Scientist: One asparagine on a target helix is surrounded by heavy-chain loops. What are we looking at?

Colleague: An antibody Fv against a long-chain fatty acid–CoA ligase from Halobacteriales. The structures and the changes in binding all come from a computer model's assessment of predicted interfaces, and none is measured.

Scientist: The target sequence is MMNVGGENVYPAEVESLLSAHPSVRDVCVISLPHSIKGAAPVALVIADETSEEEIKQFALNNGPAYAHPRRVLFVPTLPLSGTGKIDRLAAKDIALQHFPDPL

The starting Fv is VH: EVQLVESGGGLIQPGGSLRLSCAASGLTISSYAMHWVRQAPGKGLEWVSVLFANGITFYADSVKGRFTISRNNSKNTLYLQMNSLRAEDTAIYYCARLYELGLDSWGQGTLVTVSS VL: DIQMTQSPSSVSASVGDRVTITCRASQGIDDFLAWYQQKPGKAPQLLIYAADNLESGVPPRFSGSGSGTDFTLTITSLQPEDFASYYCQQLFDIENHTFGGGTKVEIK

Predicted structure:
Amino acid sequence: MMNVGGENVYPAEVESLLSAHPSVRDVCVISLPHSIKGAAPVALVIADETSEEEIKQFALNNGPAYAHPRRVLFVPTLPLSGTGKIDRLAAKDIALQHFPDPL
Amino acid sequence: EVQLVESGGGLIQPGGSLRLSCAASGLTISSYAMHWVRQAPGKGLEWVSVLFANGITFYADSVKGRFTISRNNSKNTLYLQMNSLRAEDTAIYYCARLYELGLDSWGQGTLVTVSS
Amino acid sequence: DIQMTQSPSSVSASVGDRVTITCRASQGIDDFLAWYQQKPGKAPQLLIYAADNLESGVPPRFSGSGSGTDFTLTITSLQPEDFASYYCQQLFDIENHTFGGGTKVEIK
Repeated sequence: MMNVGGENVYPAEVESLLSAHPSVRDVCVISLPHSIKGAAPVALVIADETSEEEIKQFALNNGPAYAHPRRVLFVPTLPLSGTGKIDRLAAKDIALQHFPDPL
Repeated sequence: EVQLVESGGGLIQPGGSLRLSCAASGLTISSYAMHWVRQAPGKGLEWVSVLFANGITFYADSVKGRFTISRNNSKNTLYLQMNSLRAEDTAIYYCARLYELGLDSWGQGTLVTVSS
Repeated sequence: DIQMTQSPSSVSASVGDRVTITCRASQGIDDFLAWYQQKPGKAPQLLIYAADNLESGVPPRFSGSGSGTDFTLTITSLQPEDFASYYCQQLFDIENHTFGGGTKVEIK
């Protein structure tokens, strides 16, 4: 759970929304720091041909604006833990490497 | 090249019904959140309704239970069914598309007049 | 419902003046605010989205700022074609995307 502008945003709900996009094969949503909101959603996405703008727009067209990912990072694979589940800490580290400053 | 064209407005008595249409070209309406916005003569803009791409709808309290937003994807057309019309529903009705965080494309509007 | 209060309701200004219009939300709406221009007899046109992003084709004399509850639209050098009404809209509340009451800008 992250708080975006006073609303609670659950990563699993954003992941469910984005998974409905026809080009999205897999997705992991994490929070990154935002200078004003405290936190904002960021999506790591395995997808066929699409764009960050198209994924963000899909979220805006299918749900509340505060739940849309502020950034989308396309990845060839998602990091997995030793149990084969998505490693959210590793996903956050990958996102911070690409977006080191607050959003 | 996005175009939205409203039609179906006219003069109707209180308690009557009208169905507005918004024909779209240059965009696929089923891919976007589509809105109706109205403007009474000499007044400001009033949000009326939204139909999200996934089919979820919301309505302003002033029209809830009387108006129904819908679409026909094969005709690429958005609709507003307006029932139990009242004098305060008199307005120009616009359809608009949500793109990014704004209504970036608007039709020219269709006038609905509700009077005795 | 989130209420959007615009001020002033009208302003008279000369060509070249700086004009500032404010919009205040009754609760925090983050940066989910848009600004529109409407000329008489025409449909509205988007000027600013997400509080401070200029829509394509909008002259750079227009700018938006703010987040949370207090937002500003600024025209840095008013032109004759800027005679119009201006509206803010919040897009934070998925259930009710309310507009402000509008500001009429009149050129002296």

How do they meet?

Colleague: I'll mark heavy-chain residues H: and light-chain residues L:, numbered sequentially along each chain, and leave target residues unprefixed. The asparagine is N61. The heavy chain covers it and its helical neighbors Q57, L60 and N62, while the light chain meets A65, Y66, K37 and R70. Each variant is compared with the baseline, the best design so far.

Scientist: What does L:D31K do?

Colleague: Predicted affinity decreases sharply. This CDR-L1 aspartate forms salt bridges with K37 and R70, and lysine would put a positive charge beside both. Repulsion is a likely cause, though the variant has no reliable pose to inspect.

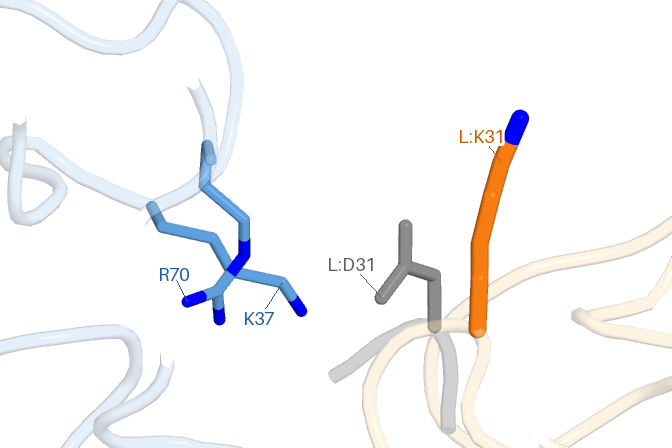
L:D31K beside K37 and R70, with the old side chain gray, the new one orange and target residues blue. Only one of the repeated predictions is pictured each time, with dashes for its possible hydrogen bonds; the text counts only contacts that most of the models share.

Scientist: And L:D31I, with no charge at all?

Colleague: It is computed to be unfavorable, though less so than lysine. Again the pose is uncertain. Isoleucine cannot form the salt bridges but adds no repulsion, so the order suggests that this spot prefers a negative charge.

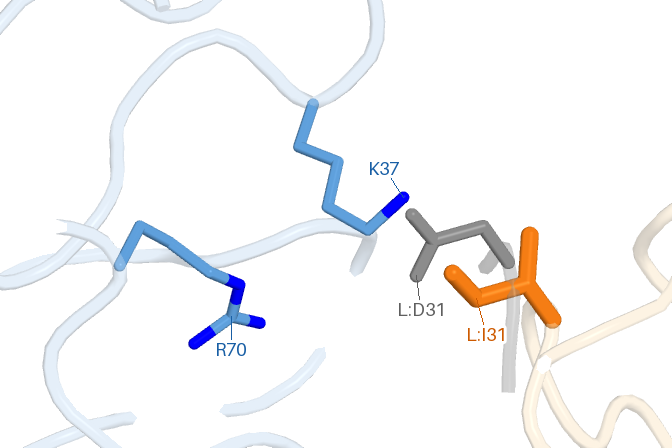
L:D31I with target residues K37 and R70.

Scientist: What about H:A53G in CDR-H2?

Colleague: That is disfavored by the calculation. Alanine rests against N61, and their backbones share a hydrogen bond. Glycine could keep that bond, but it lacks the methyl group and may loosen the loop. Without a dependable pose, I can't separate those effects.

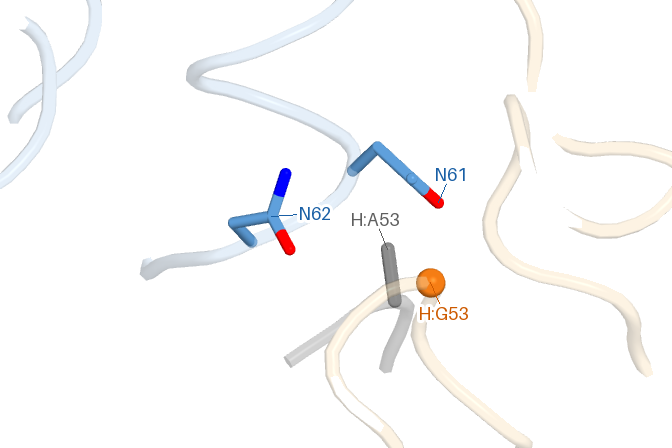
H:A53G with target residues N61 and N62.

Scientist: How does H:Y99W fare in CDR-H3?

Colleague: It is predicted to be harmless, with no real gain, so the baseline stays. Tryptophan lies against Q57 as tyrosine does, and H:L98 picks up contact with L60. Either flat ring seems able to cover the glutamine.

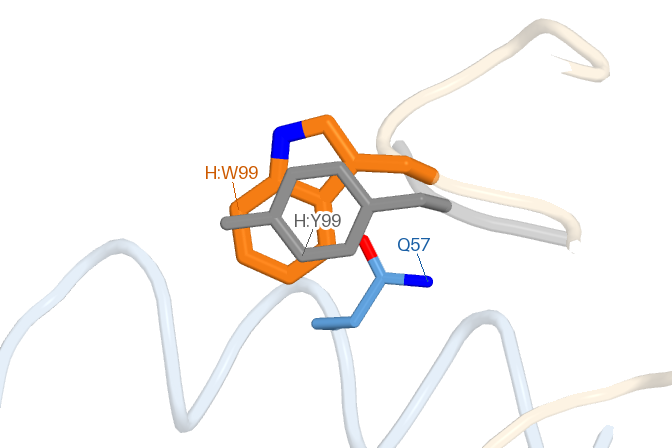
H:Y99W with target residue Q57.

Scientist: What happens with H:N54Y?

Colleague: The variant is expected to be a much weaker binder. This CDR-H2 asparagine nestles against N62, with hydrogen bonds involving both backbones. A bulky ring probably cannot reproduce that close polar fit, although the model gives no trustworthy placement for it.

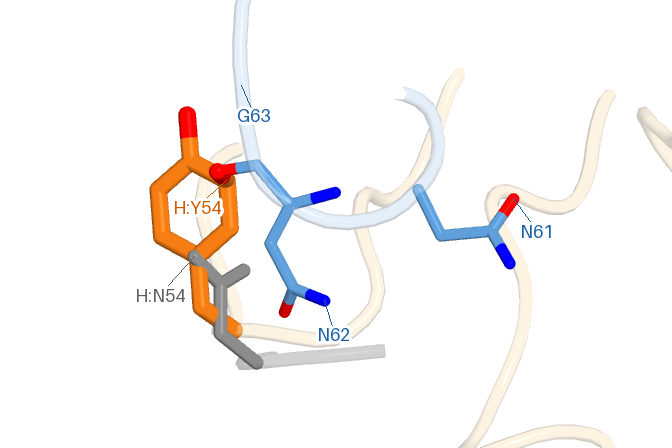
H:N54Y with target residues N61, N62 and G63.

Scientist: Back in CDR-L1, what about L:F32E?

Colleague: Predicted affinity decreases. The phenylalanine sits against A65, Y66, H68 and R70. Glutamate might seem a partner for the arginine, but no convincing pose emerges. I infer that the patch needs the ring's nonpolar surface more than another charge.

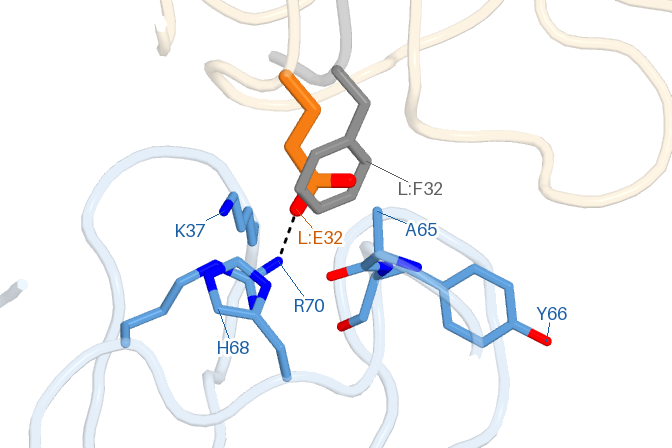
L:F32E with target residues K37, A65, Y66, H68 and R70.

Scientist: And H:S31N in CDR-H1?

Colleague: That is computed to be neutral and is not carried forward. Both residues hydrogen-bond to N61 through their backbone, which may explain the tolerance. Elsewhere, H:Y99 gains a hydrogen bond to E53, while H:E100 comes close to that same negative charge.

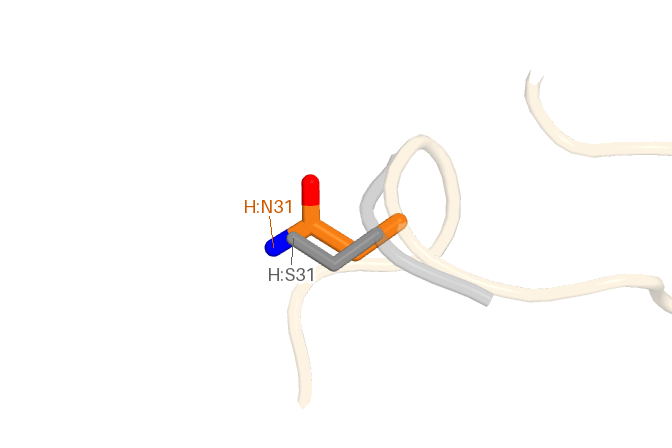
H:S31N, with no target residue near enough to be drawn.

Scientist: Next door, what does H:Y32S do?

Colleague: Predicted affinity increases greatly, and this becomes the baseline. Tyrosine presses against N61, whereas serine hardly reaches it, and H:A33 now settles against N61. Removing the ring may let the loop seat better, but the contacts alone don't explain so large a gain.

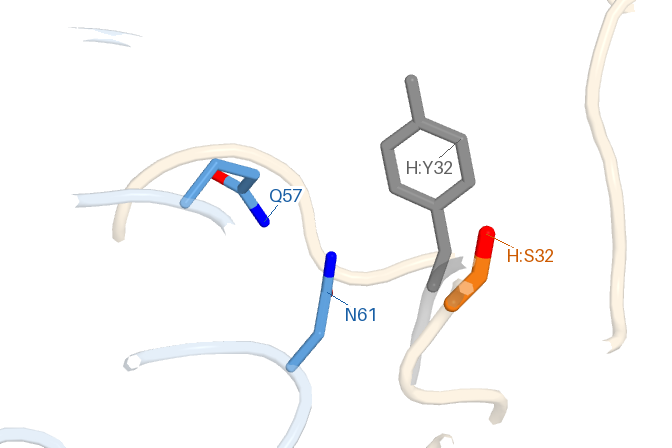
H:Y32S with target residues Q57 and N61.

Scientist: How does L:F32E behave on this baseline?

Colleague: It is strongly disfavored by the calculation. Here the ring covers A65, Y66 and R70, and the glutamate variant again cannot be placed reliably. Seeing a loss in both backgrounds supports the idea that the ring's packing matters.

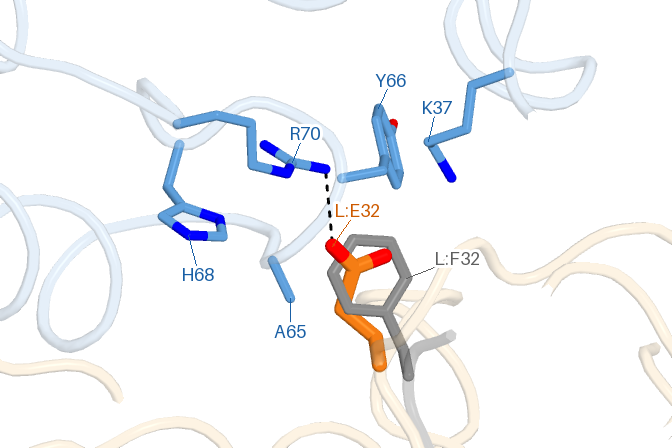
L:F32E in the H:Y32S background, with target residues K37, A65, Y66, H68 and R70.

Scientist: What about H:F52H in CDR-H2?

Colleague: The substitution is predicted to be harmful. Histidine lies against N61 and N62 just as phenylalanine does, and L:D30 even gains a salt bridge to R70, so the contacts give no clear reason. Perhaps a smaller, more polar ring covers this surface less well.

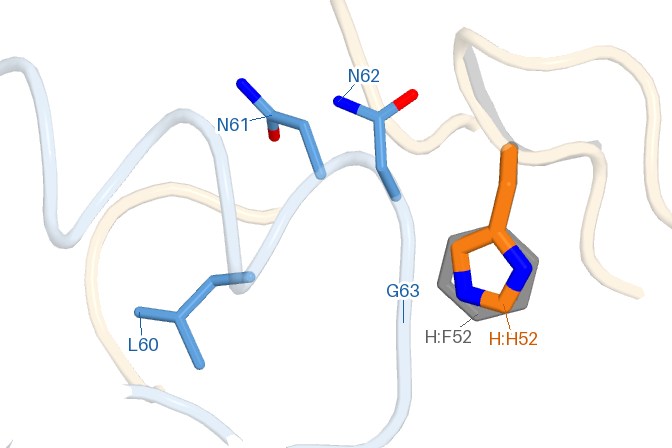
H:F52H with target residues L60, N61, N62 and G63.

Scientist: And H:L98F in CDR-H3?

Colleague: It is computed to be favorable and joins H:Y32S in the baseline. Phenylalanine keeps leucine's backbone hydrogen bond to Q57 and its contact with L60, plausibly covering that hydrophobic side chain more fully. Other contacts shift too. H:Y99 hydrogen-bonds to E53, H:E100 approaches E53, and L:D30 forms a salt bridge with R70, while H:A33 stops packing against N61 and L:D30 against K37. The gain may therefore not be purely local.

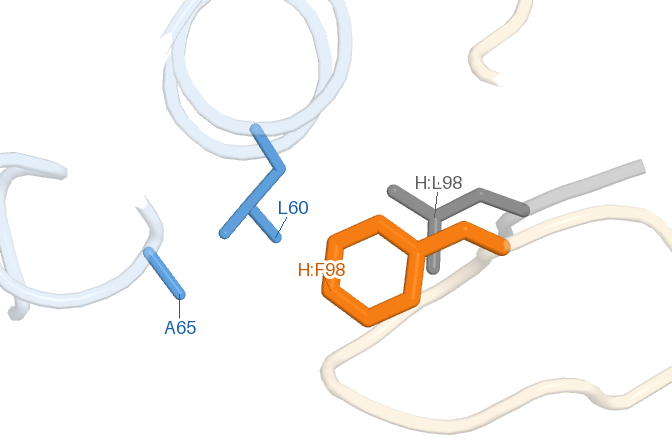
H:L98F with target residues L60 and A65.

Scientist: What does L:F92H do in CDR-L3?

Colleague: Predicted affinity drops steeply. Phenylalanine spans G5, E7 and Y66, and histidine keeps only the latter two. L:D30 trades its R70 salt bridge for one with K37, which L:D31 also engages. Burying a polar ring may be costly here, though the rearrangement clouds the cause.

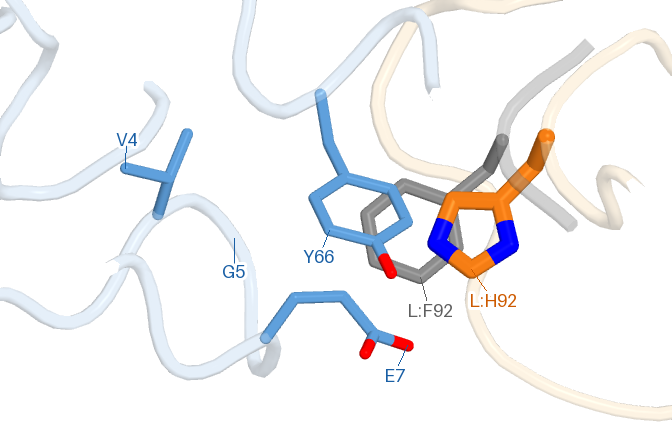
L:F92H with target residues V4, G5, E7 and Y66.

Scientist: How about H:Y99V?

Colleague: Expect a far weaker binder, according to the model. Valine still touches Q57 but cannot hydrogen-bond to E53. H:E100 moves away from E53, and H:A33 and L:D30 regain their packing, without rescuing the variant. Since tryptophan was tolerated earlier, the loss of a broad ring may matter as well as the lost bond.

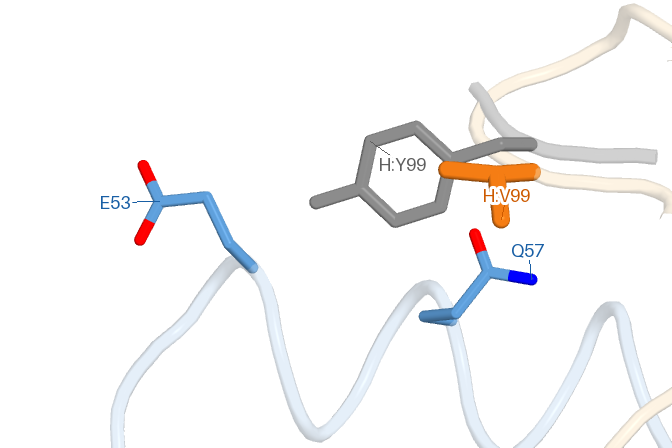
H:Y99V with target residues E53 and Q57.

Scientist: What happens with H:F52A?

Colleague: The calculation disfavors it. Phenylalanine covers N61 and N62, while alanine only grazes N61. H:A33 gains contact with N61, L:F32 reaches H68, and L:F92 forms a backbone hydrogen bond with A65, but these apparently don't compensate. Together with histidine, this points to a large nonpolar ring here.

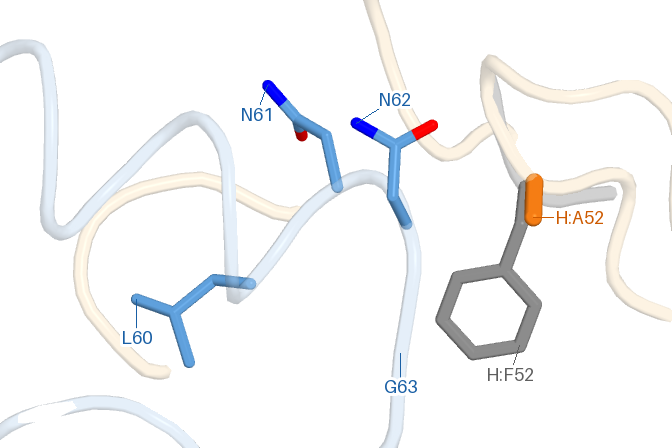
H:F52A with target residues L60, N61, N62 and G63.

Scientist: And L:F32W?

Colleague: That is predicted to be very harmful. Phenylalanine fits against A65, Y66 and R70, but the tryptophan variant yields no credible pose. The larger ring may not have room. With glutamate also disfavored, both size and chemistry seem constrained.

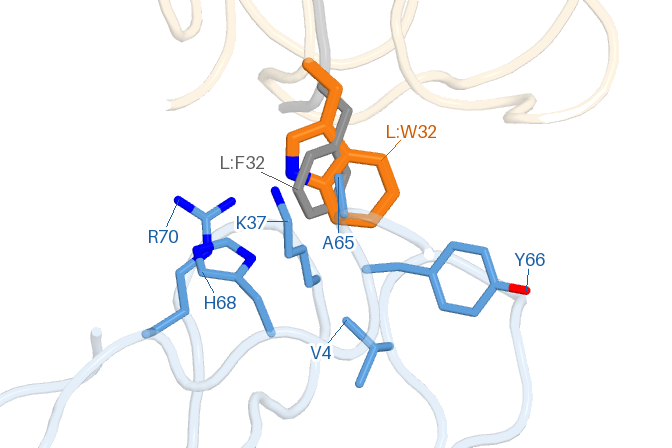
L:F32W with target residues V4, K37, A65, Y66, H68 and R70.

Scientist: What about L:F92V?

Colleague: Predicted affinity decreases, though less than with histidine. Valine keeps E7 but loses G5 and Y66. Elsewhere, H:Y99 loses its bond to E53 and L:I94 leaves G63, while H:F52 picks up G63, H:A33 N61 and L:D30 K37. Valine may be suitably nonpolar but too short to span the patch.

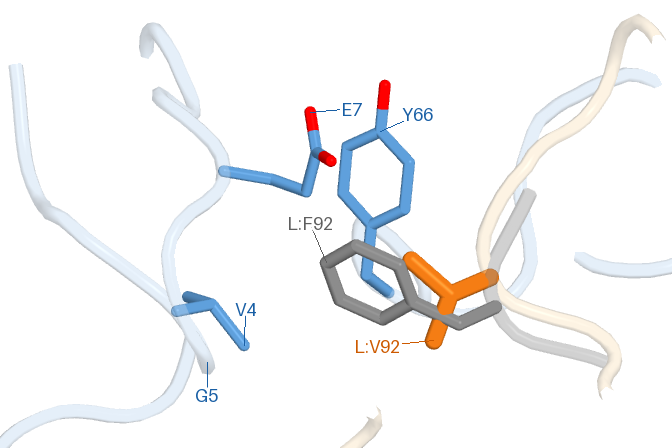
L:F92V with target residues V4, G5, E7 and Y66.

Scientist: Which design comes out best overall?

Colleague: The one carrying H:Y32S and H:L98F. It is expected to be a much stronger binder than the start, and its interface is predicted with confidence. Its sequence is VH: EVQLVESGGGLIQPGGSLRLSCAASGLTISSSAMHWVRQAPGKGLEWVSVLFANGITFYADSVKGRFTISRNNSKNTLYLQMNSLRAEDTAIYYCARFYELGLDSWGQGTLVTVSS VL: DIQMTQSPSSVSASVGDRVTITCRASQGIDDFLAWYQQKPGKAPQLLIYAADNLESGVPPRFSGSGSGTDFTLTITSLQPEDFASYYCQQLFDIENHTFGGGTKVEIK

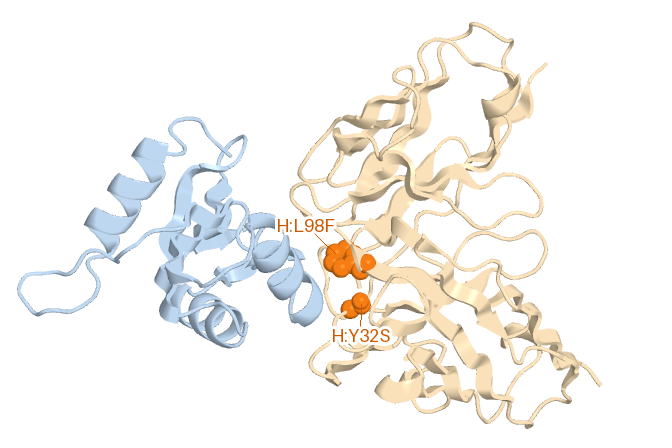
The final complex, with the target pale blue, the binder pale orange and the side chains that differ from the start as orange spheres.

Scientist: So what does this target want from a binder?

Colleague: The predictions favor a close fit around N61 and N62. The backbones of H:S31, H:A33 and H:A53 hydrogen-bond to N61, and H:N54 pairs with N62. Keep position H:32 small, alanine at H:53, asparagine at H:54 and phenylalanine at H:52. Along the same helix, they favor phenylalanine at H:98 against L60 and a broad aromatic at H:99 over Q57.

On the light chain, they favor phenylalanines at L:32 and L:92, both against Y66, and an acidic residue at L:31 facing R70 and K37. They argue against a positive or hydrophobic residue at L:31, tyrosine at H:54, and glutamate or tryptophan at L:32. Avoid, too, swapping the phenylalanines at H:52 and L:92 for histidine, or shrinking the rings at H:52, H:99 and L:92 to small aliphatic side chains.